# Editing an antibody against very short patch repair endonuclease

The target, very short patch repair endonuclease from Bacteroidota: MGNIKGVHTAPELLVRKYLFKYGFRFSLHRKNLPGTPDIVLSKYKAVIFVSGCFWHGHIGCIKSALPKTRVEFWETKIFRNKERDNLNMRKLEKLGWKVIVIFQCELKKKDLDQTMGSVIERIVSK

The starting antibody Fv: VH: EVQLVESGGGLVQPGGSLRLSCATSGYNFRILIVHWVRQAPGKGLEWVASIQALFGRTNYNQRFKGRFTISLDKSKRTAYLQMNSLRAEDTAVYYCASFSVYDSSYWGQGTLVTVSS VL: DIQMTQSPSSLSASVGDRVTITCRASQSLLFFEDNFLHWYQQKPGKAPKVLISYATDLESGVPSRFSGSGSGTDFTLTISSLQPEDFATYYCQHDLQVPYTFGQGTKVEIK

Computed backbone of the complex, before any changes:
Amino acid sequence: MGNIKGVHTAPELLVRKYLFKYGFRFSLHRKNLPGTPDIVLSKYKAVIFVSGCFWHGHIGCIKSALPKTRVEFWETKIFRNKERDNLNMRKLEKLGWKVIVIFQCELKKKDLDQTMGSVIERIVSK
Amino acid sequence: EVQLVESGGGLVQPGGSLRLSCATSGYNFRILIVHWVRQAPGKGLEWVASIQALFGRTNYNQRFKGRFTISLDKSKRTAYLQMNSLRAEDTAVYYCASFSVYDSSYWGQGTLVTVSS
Amino acid sequence: DIQMTQSPSSLSASVGDRVTITCRASQSLLFFEDNFLHWYQQKPGKAPKVLISYATDLESGVPSRFSGSGSGTDFTLTISSLQPEDFATYYCQHDLQVPYTFGQGTKVEIK
């Protein structure tokens, strides 16, 4: 298993392998950018966040369902995460970056090619 | 599931031309990358070229010096390998293939090209 | 271009033997923590199939007796207990950059 705890996740590894196969080159986890994007494609002025559905409250996703206990606690945590995500996106956009967010549920085997096709189109678009 | 079927192989004289086809079926042709890989009799595998369905971007093995051209017809979901100025050393089984990040590679059964007088 | 050199070119082994095939790349295949090196099996008259991706990742449906190791320029495919169905030619291949290249192959004969 190639994952390093706390640095690279299996969904993140999947995304970067896909991008690499398509001919893209990038840097990872640049801390000098708002939100420390998982993948940075400087040539295209694009950043990618690979986000967990639960912690980032992916709307309409079964994996974002709250635990049945301590609902108020979890709602507050998810709301704060979403606020932080939005703030970081705005900061990056003001710096001229295209901001692409990929939720983990969008990377399932059946959806991977559709998701990555859309991601790749956004990377190269103006 | 992706399926790839090669056709168009056959006997051709040196200096001749041949166009191979790779018919594809299955999911998400839009982002498919089709590769051609060849294998001369009793020899190893050699990557020839690739084309991306989404943008039409091509890559070539420089060994073929512009004699081979890869192309794609999106409406027919078919990739082609146009081979010109064929030489005896181009005799090989030609496979089309696609590679998945999740699963194993997908390969056709190959089509034989024989370049001989 | 990145040259891929396999060793040995052929070998004979008995059922149950441990078989080791090596692959050396002329330059590192490591991009961050991922090695862009893959192992294929090809049986006579058939198209190749991938056994191991990214040096160490066993593909779905591939028996656990197959394993891959190594990083950078030096990689190893191991068959821990050779079975009769493992008679085949094995190739390493990189997809780090164009052109993608294969090793020359290692023919494994059961005997």
């Amino acid at each position: 298993m190639g994952n390093i705890k706390g640095v690279h996740t299996a969904p993140e590894l999947l995304v970067r392998k896909y991008l690499f196969k398509y001919g893209f080159r990038f840097s990872l986890h640049r801390k000098n950018l708002p939100g420390t994007p998982d993948i940075v494609l400087s040539k295209y002025k694009a950043v990618i966040f690979v986000s967990g559905c639960f912690w980032h409250g992916h709307i309409g996703c079964i994996k974002s369902a709250l635990p049945k206990t301590r609902v108020e606690f979890w709602e507050t945590k998810i709301f704060r995460n979403k606020e932080r995500d939005n703030l970081n996106m705005r900061k990056l956009e003001k710096l001229g970056w295209k901001v692409i967010v990929i939720f983990q549920c969008e990377l399932k085997k059946k959806d991977l090619d559709q998701t990555m096709g859309s991601v790749i189109e956004r990377i190269v678009s103006k | 599931e992706v399926q790839l079927v090669e056709s168009g192989g056959g006997l051709v004289q040196p200096g001749g031309s041949l166009r191979l086809s790779c018919a594809t079926s299955g999911y998400n042709f839009r982002i498919l990358i089709v590769h051609w890989v060849r294998q001369a009799p009793g020899k190893g595998l050699e990557w020839v070229a690739s084309i991306q369905a989404l943008f039409g971007r091509t890559n070539y093995n420089q060994r073929f010096k512009g004699r081979f051209t890869i192309s794609l017809d999106k409406s027919k979901r078919t990739a082609y390998l146009q081979m010109n100025s064929l030489r005896a050393e181009d005799t090989a089984v030609y496979y089309c293939a696609s590679f998945s990040v999740y699963d194993s590679s997908y390969w056709g059964q190959g089509t034989l090209v024989t370049v001989s007088s | 271009d990145i040259q891929m050199t396999q060793s040995p070119s052929s070998l004979s082994a008995s059922v149950g033997d441990r078989v080791t095939i090596t692959c050396r790349a002329s330059q590192s295949l490591l991009f961050f923590e991922d090695n862009f090196l893959h192992w294929y099996q090809q049986k006579p008259g058939k198209a190749p199939k991938v056994l191991i991706s990214y040096a160490t990742d066993l593909e779905s449906g591939v028996p656990s007796r197959f394993s891959g190791s190594g990083s950078g320029t030096d990689f190893t495919l191991t068959i821990s207990s050779l079975q009769p169905e493992d008679f085949a030619t094995y190739y390493c291949q990189h997809d780090l950059q164009v052109p993608y290249t294969f090793g020359q192959g290692t023919k494994v004969e059961i005997k």

Antibody residues carry HC (heavy chain) or LC (light chain), and unprefixed residues belong to the target. Numbering is sequential along each chain.

The site is largely helical. The heavy chain covers Y18, K21, Y22 and much of the stretch from L107 to V124, while the light chain meets R16, K17, F20 and the loop from R25 to L28.

Every structure here is predicted, and each effect comes from comparing modelled interfaces, not from measurement. Each design is made from, and judged against, the parent: the best design so far.

## HC F55L

Q: HC F55, in CDR-H2, rests against I120, E121 and V124. What is the expected affinity change with leucine there?

A: An increase, and this design becomes the parent. Leucine keeps I120 and V124, while HC L54 gains G117 and HC R57 hydrogen-bonds to Y44. A smaller hydrophobic side chain may let the loop settle more closely.

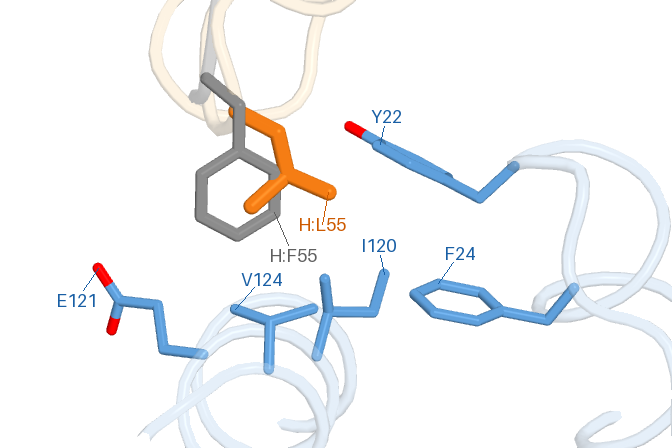
HC F55L, with the old side chain gray, the new one orange, and target Y22, F24, I120, E121 and V124 blue. Dashes in these pictures mark polar contacts in a single prediction; a bond that most other predictions lack is treated as absent in the text.

## HC D103E

Q: HC D103, in CDR-H3, forms a salt bridge with K109. True or false: lengthening it to glutamate weakens predicted binding.

A: False; it barely shifts, and the parent stays. Glutamate only grazes K5 and K109, suggesting that the original bridge contributes little.

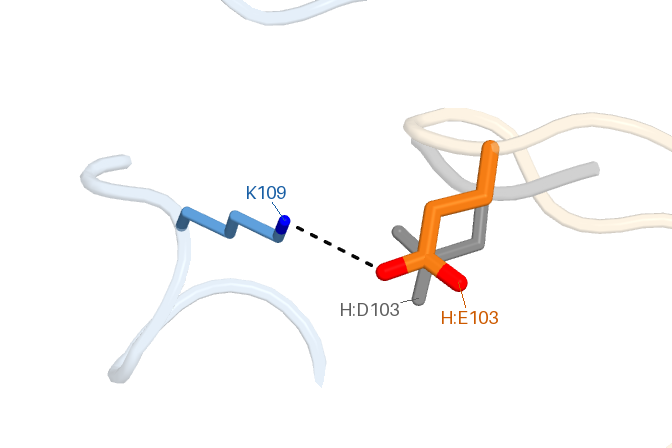
HC D103E beside target K109.

## HC V101Y

Q: HC V101, in CDR-H3, touches K17, Y18 and K21. Is tyrosine a gain, a loss or neutral for predicted binding?

A: Neutral, so it is not kept. Tyrosine adds L14 and L112 and hydrogen-bonds to the backbone of K17 and Y18. The cost of accommodating a large, partly polar ring may offset these contacts.

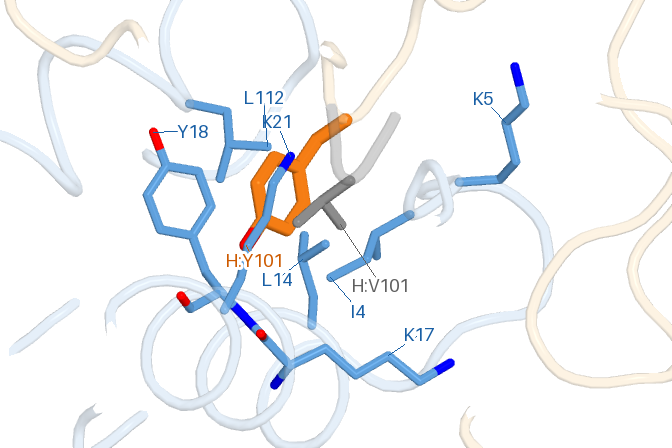
HC V101Y among target L14, K17, Y18, K21 and L112.

## HC L55F and LC L96T

Q: HC L55 contacts I120 and V124. LC L96, in CDR-L3, touches F20 and hydrogen-bonds through its backbone to R25. How should affinity change with phenylalanine and threonine, respectively?

A: It is predicted to fall, and the pair is dropped. Both positions keep their partners, but HC L54 loses G117 and HC R57 loses Y44. Undoing the earlier leucine edit could explain this, leaving threonine's own effect unknown.

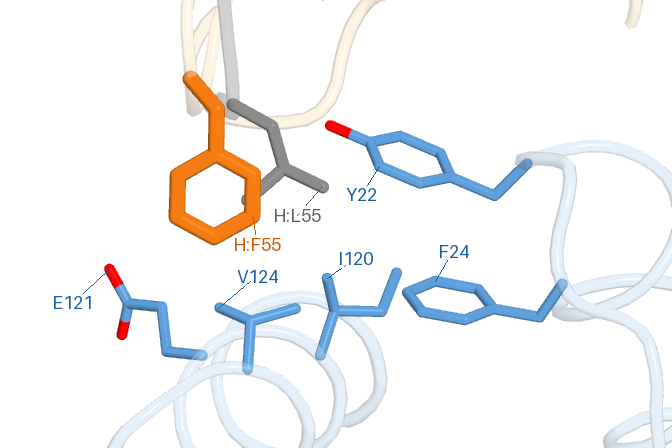
HC L55F near target Y22, F24, I120, E121 and V124.

## LC F36S

Q: LC F36, in CDR-L1, lies against F20. True or false: serine makes the antibody a weaker binder in the model.

A: False; modelled binding hardly moves, and the parent stands. Serine still touches F20, and LC F31 picks up R25. The aromatic ring appears dispensable.

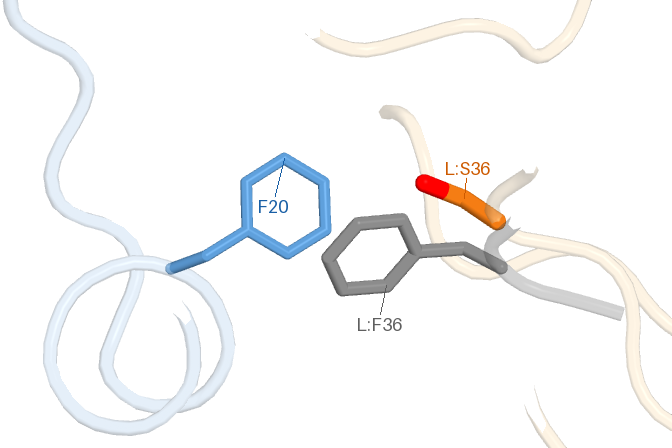
LC F36S beside target F20.

## HC R30F

Q: HC R30, in CDR-H1, contacts G117 and pairs with the charge of E121. Would you label phenylalanine a predicted gain, loss or neutral?

A: Neutral, and arginine stays. Phenylalanine touches Q114 instead, while HC L55 gains Y22. Either the new packing compensates or the salt bridge is worth little.

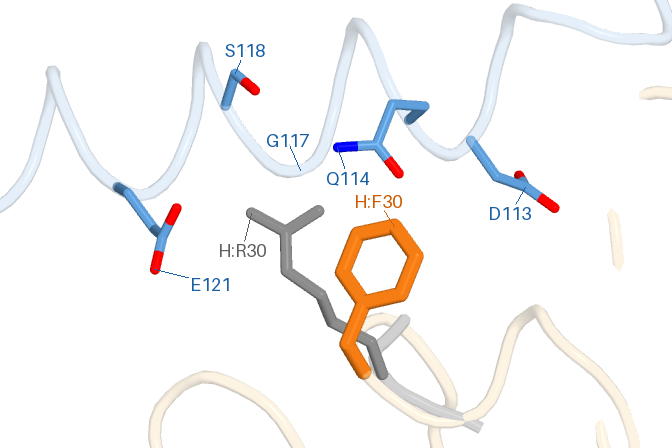
HC R30F with target D113, Q114, G117, S118 and E121.

## HC N28T and HC Y102G

Q: HC N28, in CDR-H1, brushes D113 and Q114. HC Y102, in CDR-H3, contacts L14, K109 and L112 and hydrogen-bonds to the L107 backbone. What affinity change is expected with threonine and glycine, respectively?

A: None to speak of, so neither is kept. Threonine only skims D113, and glycine K109. LC D57 gains a salt bridge with K17, but the contacts do not clearly explain why losing tyrosine costs so little.

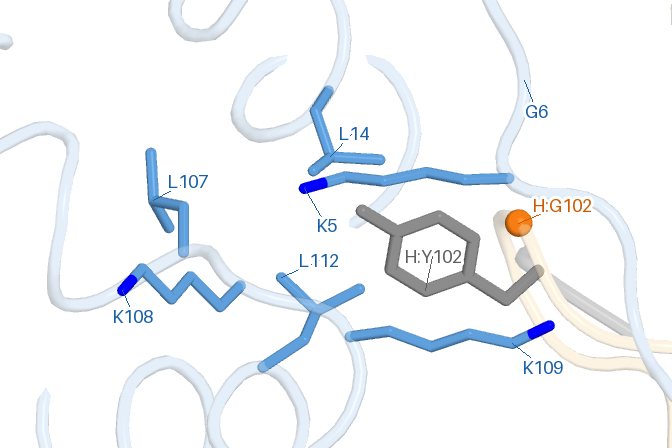
HC Y102G with target L14, L107, K108, K109 and L112.

## HC Q52L

Q: HC Q52, in CDR-H2, leans on Y22 and hydrogen-bonds to its backbone. True or false: leucine weakens predicted binding.

A: True, so glutamine stays. Leucine still touches Y22, but its side chain cannot form a hydrogen bond. Losing that polar link is the likely cost.

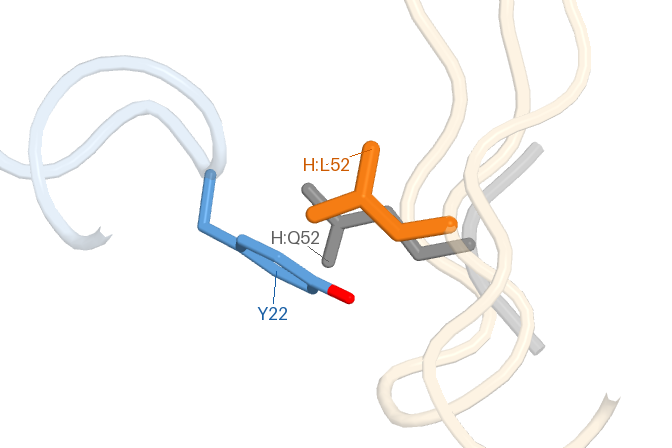
HC Q52L beside target Y22.

## HC S100Y

Q: HC S100, in CDR-H3, just reaches K21. Is tyrosine a gain, a loss or neutral for computed binding?

A: Neutral, leaving the parent unchanged. Tyrosine also makes only glancing contact with K21, so its added bulk probably points away from the target.

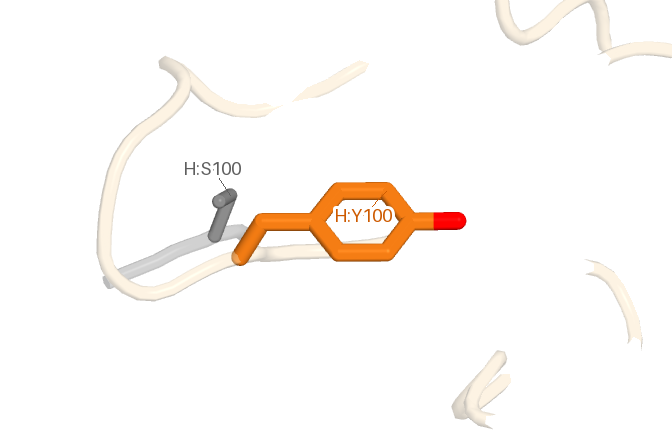
HC S100Y, with no target residue close enough to be drawn.

## LC F36V

Q: LC F36 sets its ring against F20. What is the expected affinity change with valine?

A: Essentially none, and the edit is set aside. As with serine, contact with F20 persists and LC F31 gains R25. This position seems to tolerate smaller side chains, polar or not.

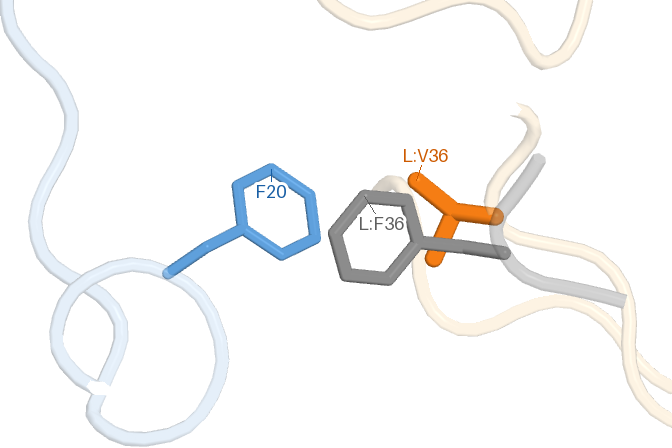
LC F36V beside target F20.

## HC R57F

Q: HC R57, in CDR-H2, hydrogen-bonds to Y44. True or false: phenylalanine makes a weaker binder in the model.

A: True, and the parent keeps arginine. Phenylalanine finds no stable contact with the target. Reaching Y44 probably takes a long side chain with a polar tip.

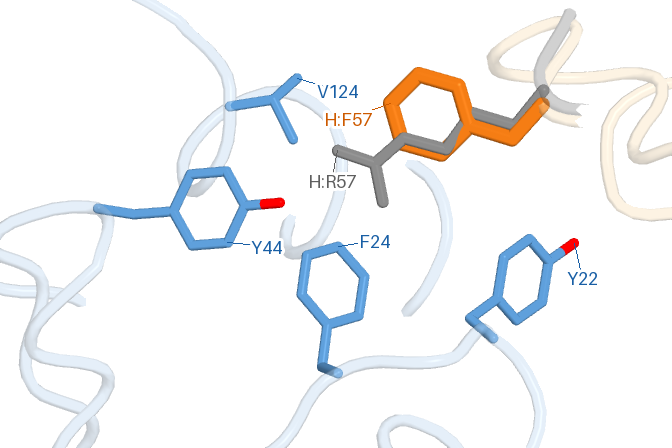
HC R57F with target Y22, F24, Y44 and V124.

## HC Y102G and LC F31K

Q: HC Y102 meets L14, L107, K109 and L112, while LC F31, in CDR-L1, touches F20 and F26. Are glycine and lysine, respectively, a predicted gain, loss or neutral together?

A: Neutral, and neither carries forward. The antibody shifts on the target, and the glycine backbone hydrogen-bonds to D113. Lysine retains only F20, while LC F32 gains R16 and F20. The rearrangement may make up for the missing rings.

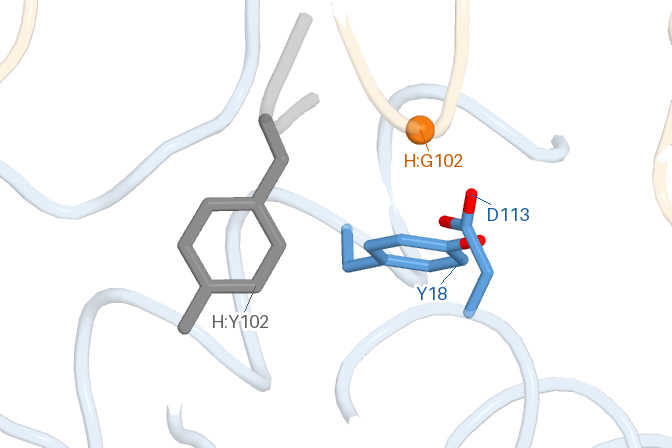
HC Y102G near target Y18 and D113, with the old binder laid onto the new pose.

## HC Y102G

Q: HC Y102 again starts against L14, K109 and L112, bonded to the L107 backbone. What affinity change is expected from glycine alone?

A: Little or none, so the parent remains. Glycine makes no lasting contact, yet needs no second edit to compensate. Tyrosine apparently contributes less than its contacts suggest.

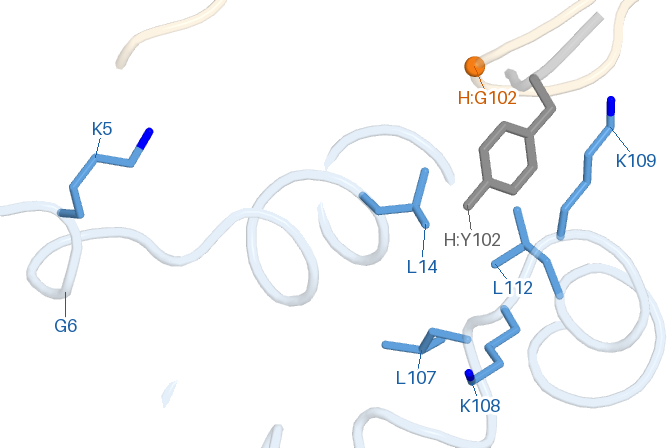
HC Y102G among target K5, G6, L14, L107, K108, K109 and L112.

## HC R30K and HC I33Q

Q: In CDR-H1, HC R30 touches G117 and bridges to E121, while HC I33 rests on Y22. True or false: lysine and glutamine, respectively, weaken predicted binding.

A: False; it stays about level, and the pair is not adopted. Lysine preserves the salt bridge, and glutamine only grazes K21. HC I31 gains Y18, Y22 and G117, perhaps replacing the lost packing.

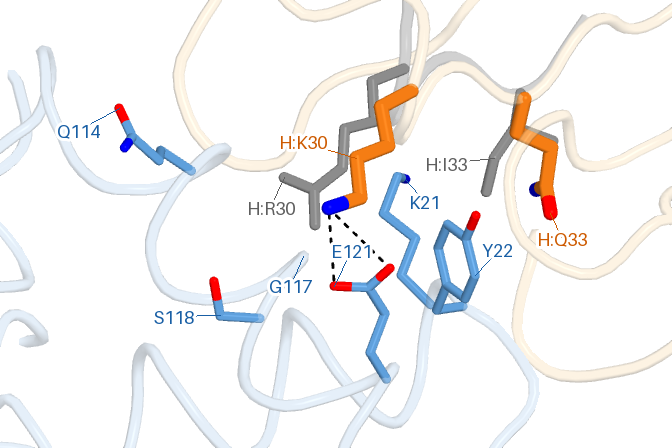
HC R30K and HC I33Q with target K21, Y22, G117 and E121.

## HC I31V and HC V101L

Q: HC I31, in CDR-H1, touches D113 and hydrogen-bonds through its backbone to Y22. HC V101 contacts K17, Y18 and K21. With valine and leucine, respectively, is the predicted result a gain, a loss or neutral?

A: A gain, and this design becomes the parent. HC V31 keeps the same contacts, HC L101 trades K17 for L112, and HC N28 gains a hydrogen bond to D113. Leucine may suit the hydrophobic surface of Y18 and L112, though tyrosine also reaches L112 without benefit. Neither edit is tested alone, so the credit belongs to the pair.

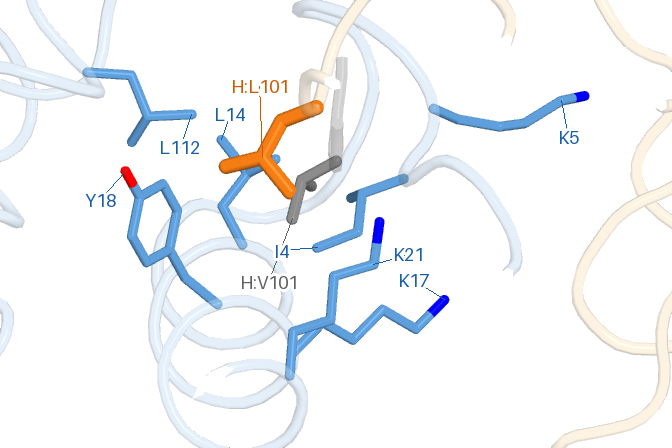
HC V101L among target L14, K17, Y18, K21 and L112.

## HC L54K and LC S53A

Q: HC L54, in CDR-H2, sits against G117, I120 and E121. LC S53, in the framework, has no consistent target contact. What affinity change is expected with lysine and alanine, respectively?

A: A large decrease, so the parent stands. Lysine scarcely reaches E121, and alanine remains off the interface. HC L55 loses I120, and the hydrogen bonds from HC N28 to D113 and HC R30 to G117 disappear. A charge on this hydrophobic patch is the likelier cause, although the edits are not separated.

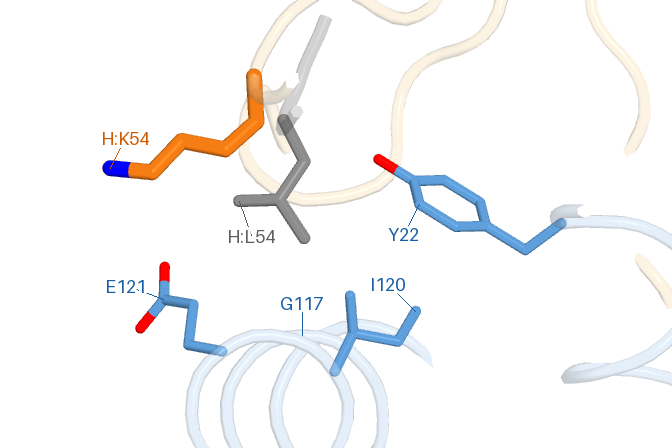
HC L54K with target Y22, G117, I120 and E121.

## What this target wants from a binder

The best design overall: VH: EVQLVESGGGLVQPGGSLRLSCATSGYNFRVLIVHWVRQAPGKGLEWVASIQALLGRTNYNQRFKGRFTISLDKSKRTAYLQMNSLRAEDTAVYYCASFSLYDSSYWGQGTLVTVSS VL: DIQMTQSPSSLSASVGDRVTITCRASQSLLFFEDNFLHWYQQKPGKAPKVLISYATDLESGVPSRFSGSGSGTDFTLTISSLQPEDFATYYCQHDLQVPYTFGQGTKVEIK

It carries HC F55L, HC I31V and HC V101L. Its predicted binding is far better than that of the starting antibody, with moderate confidence in the modelled interface.

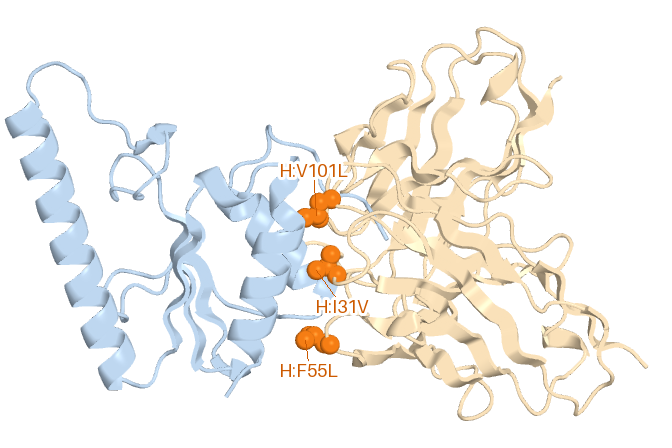
The final complex, with the target pale blue, the binder pale orange and the side chains that differ from the start as orange spheres.

The predictions point most clearly to CDR-H2. They favor leucines at HC 54 and HC 55 against the helix face bearing G117, I120 and V124, flanked by hydrogen bonds from HC Q52 to the Y22 backbone and from HC R57 to Y44. They also favor the aliphatic pair HC V31 and HC L101, which meets Y18, K21, L112 and D113.

The light chain offers acidic side chains to R16 and K17 and hydrophobic ones to F20, F26 and L28, though few of these are tested individually. HC 30, HC 100, HC 102, HC 103 and LC 36 accept the edits tried without predicted benefit.

The predictions disfavor hydrophobic replacements at HC 52 and HC 57, phenylalanine at HC 55 and, probably, a positive charge at HC 54. On this surface they reward well-fitted aliphatic side chains and particular hydrogen bonds more than added bulk.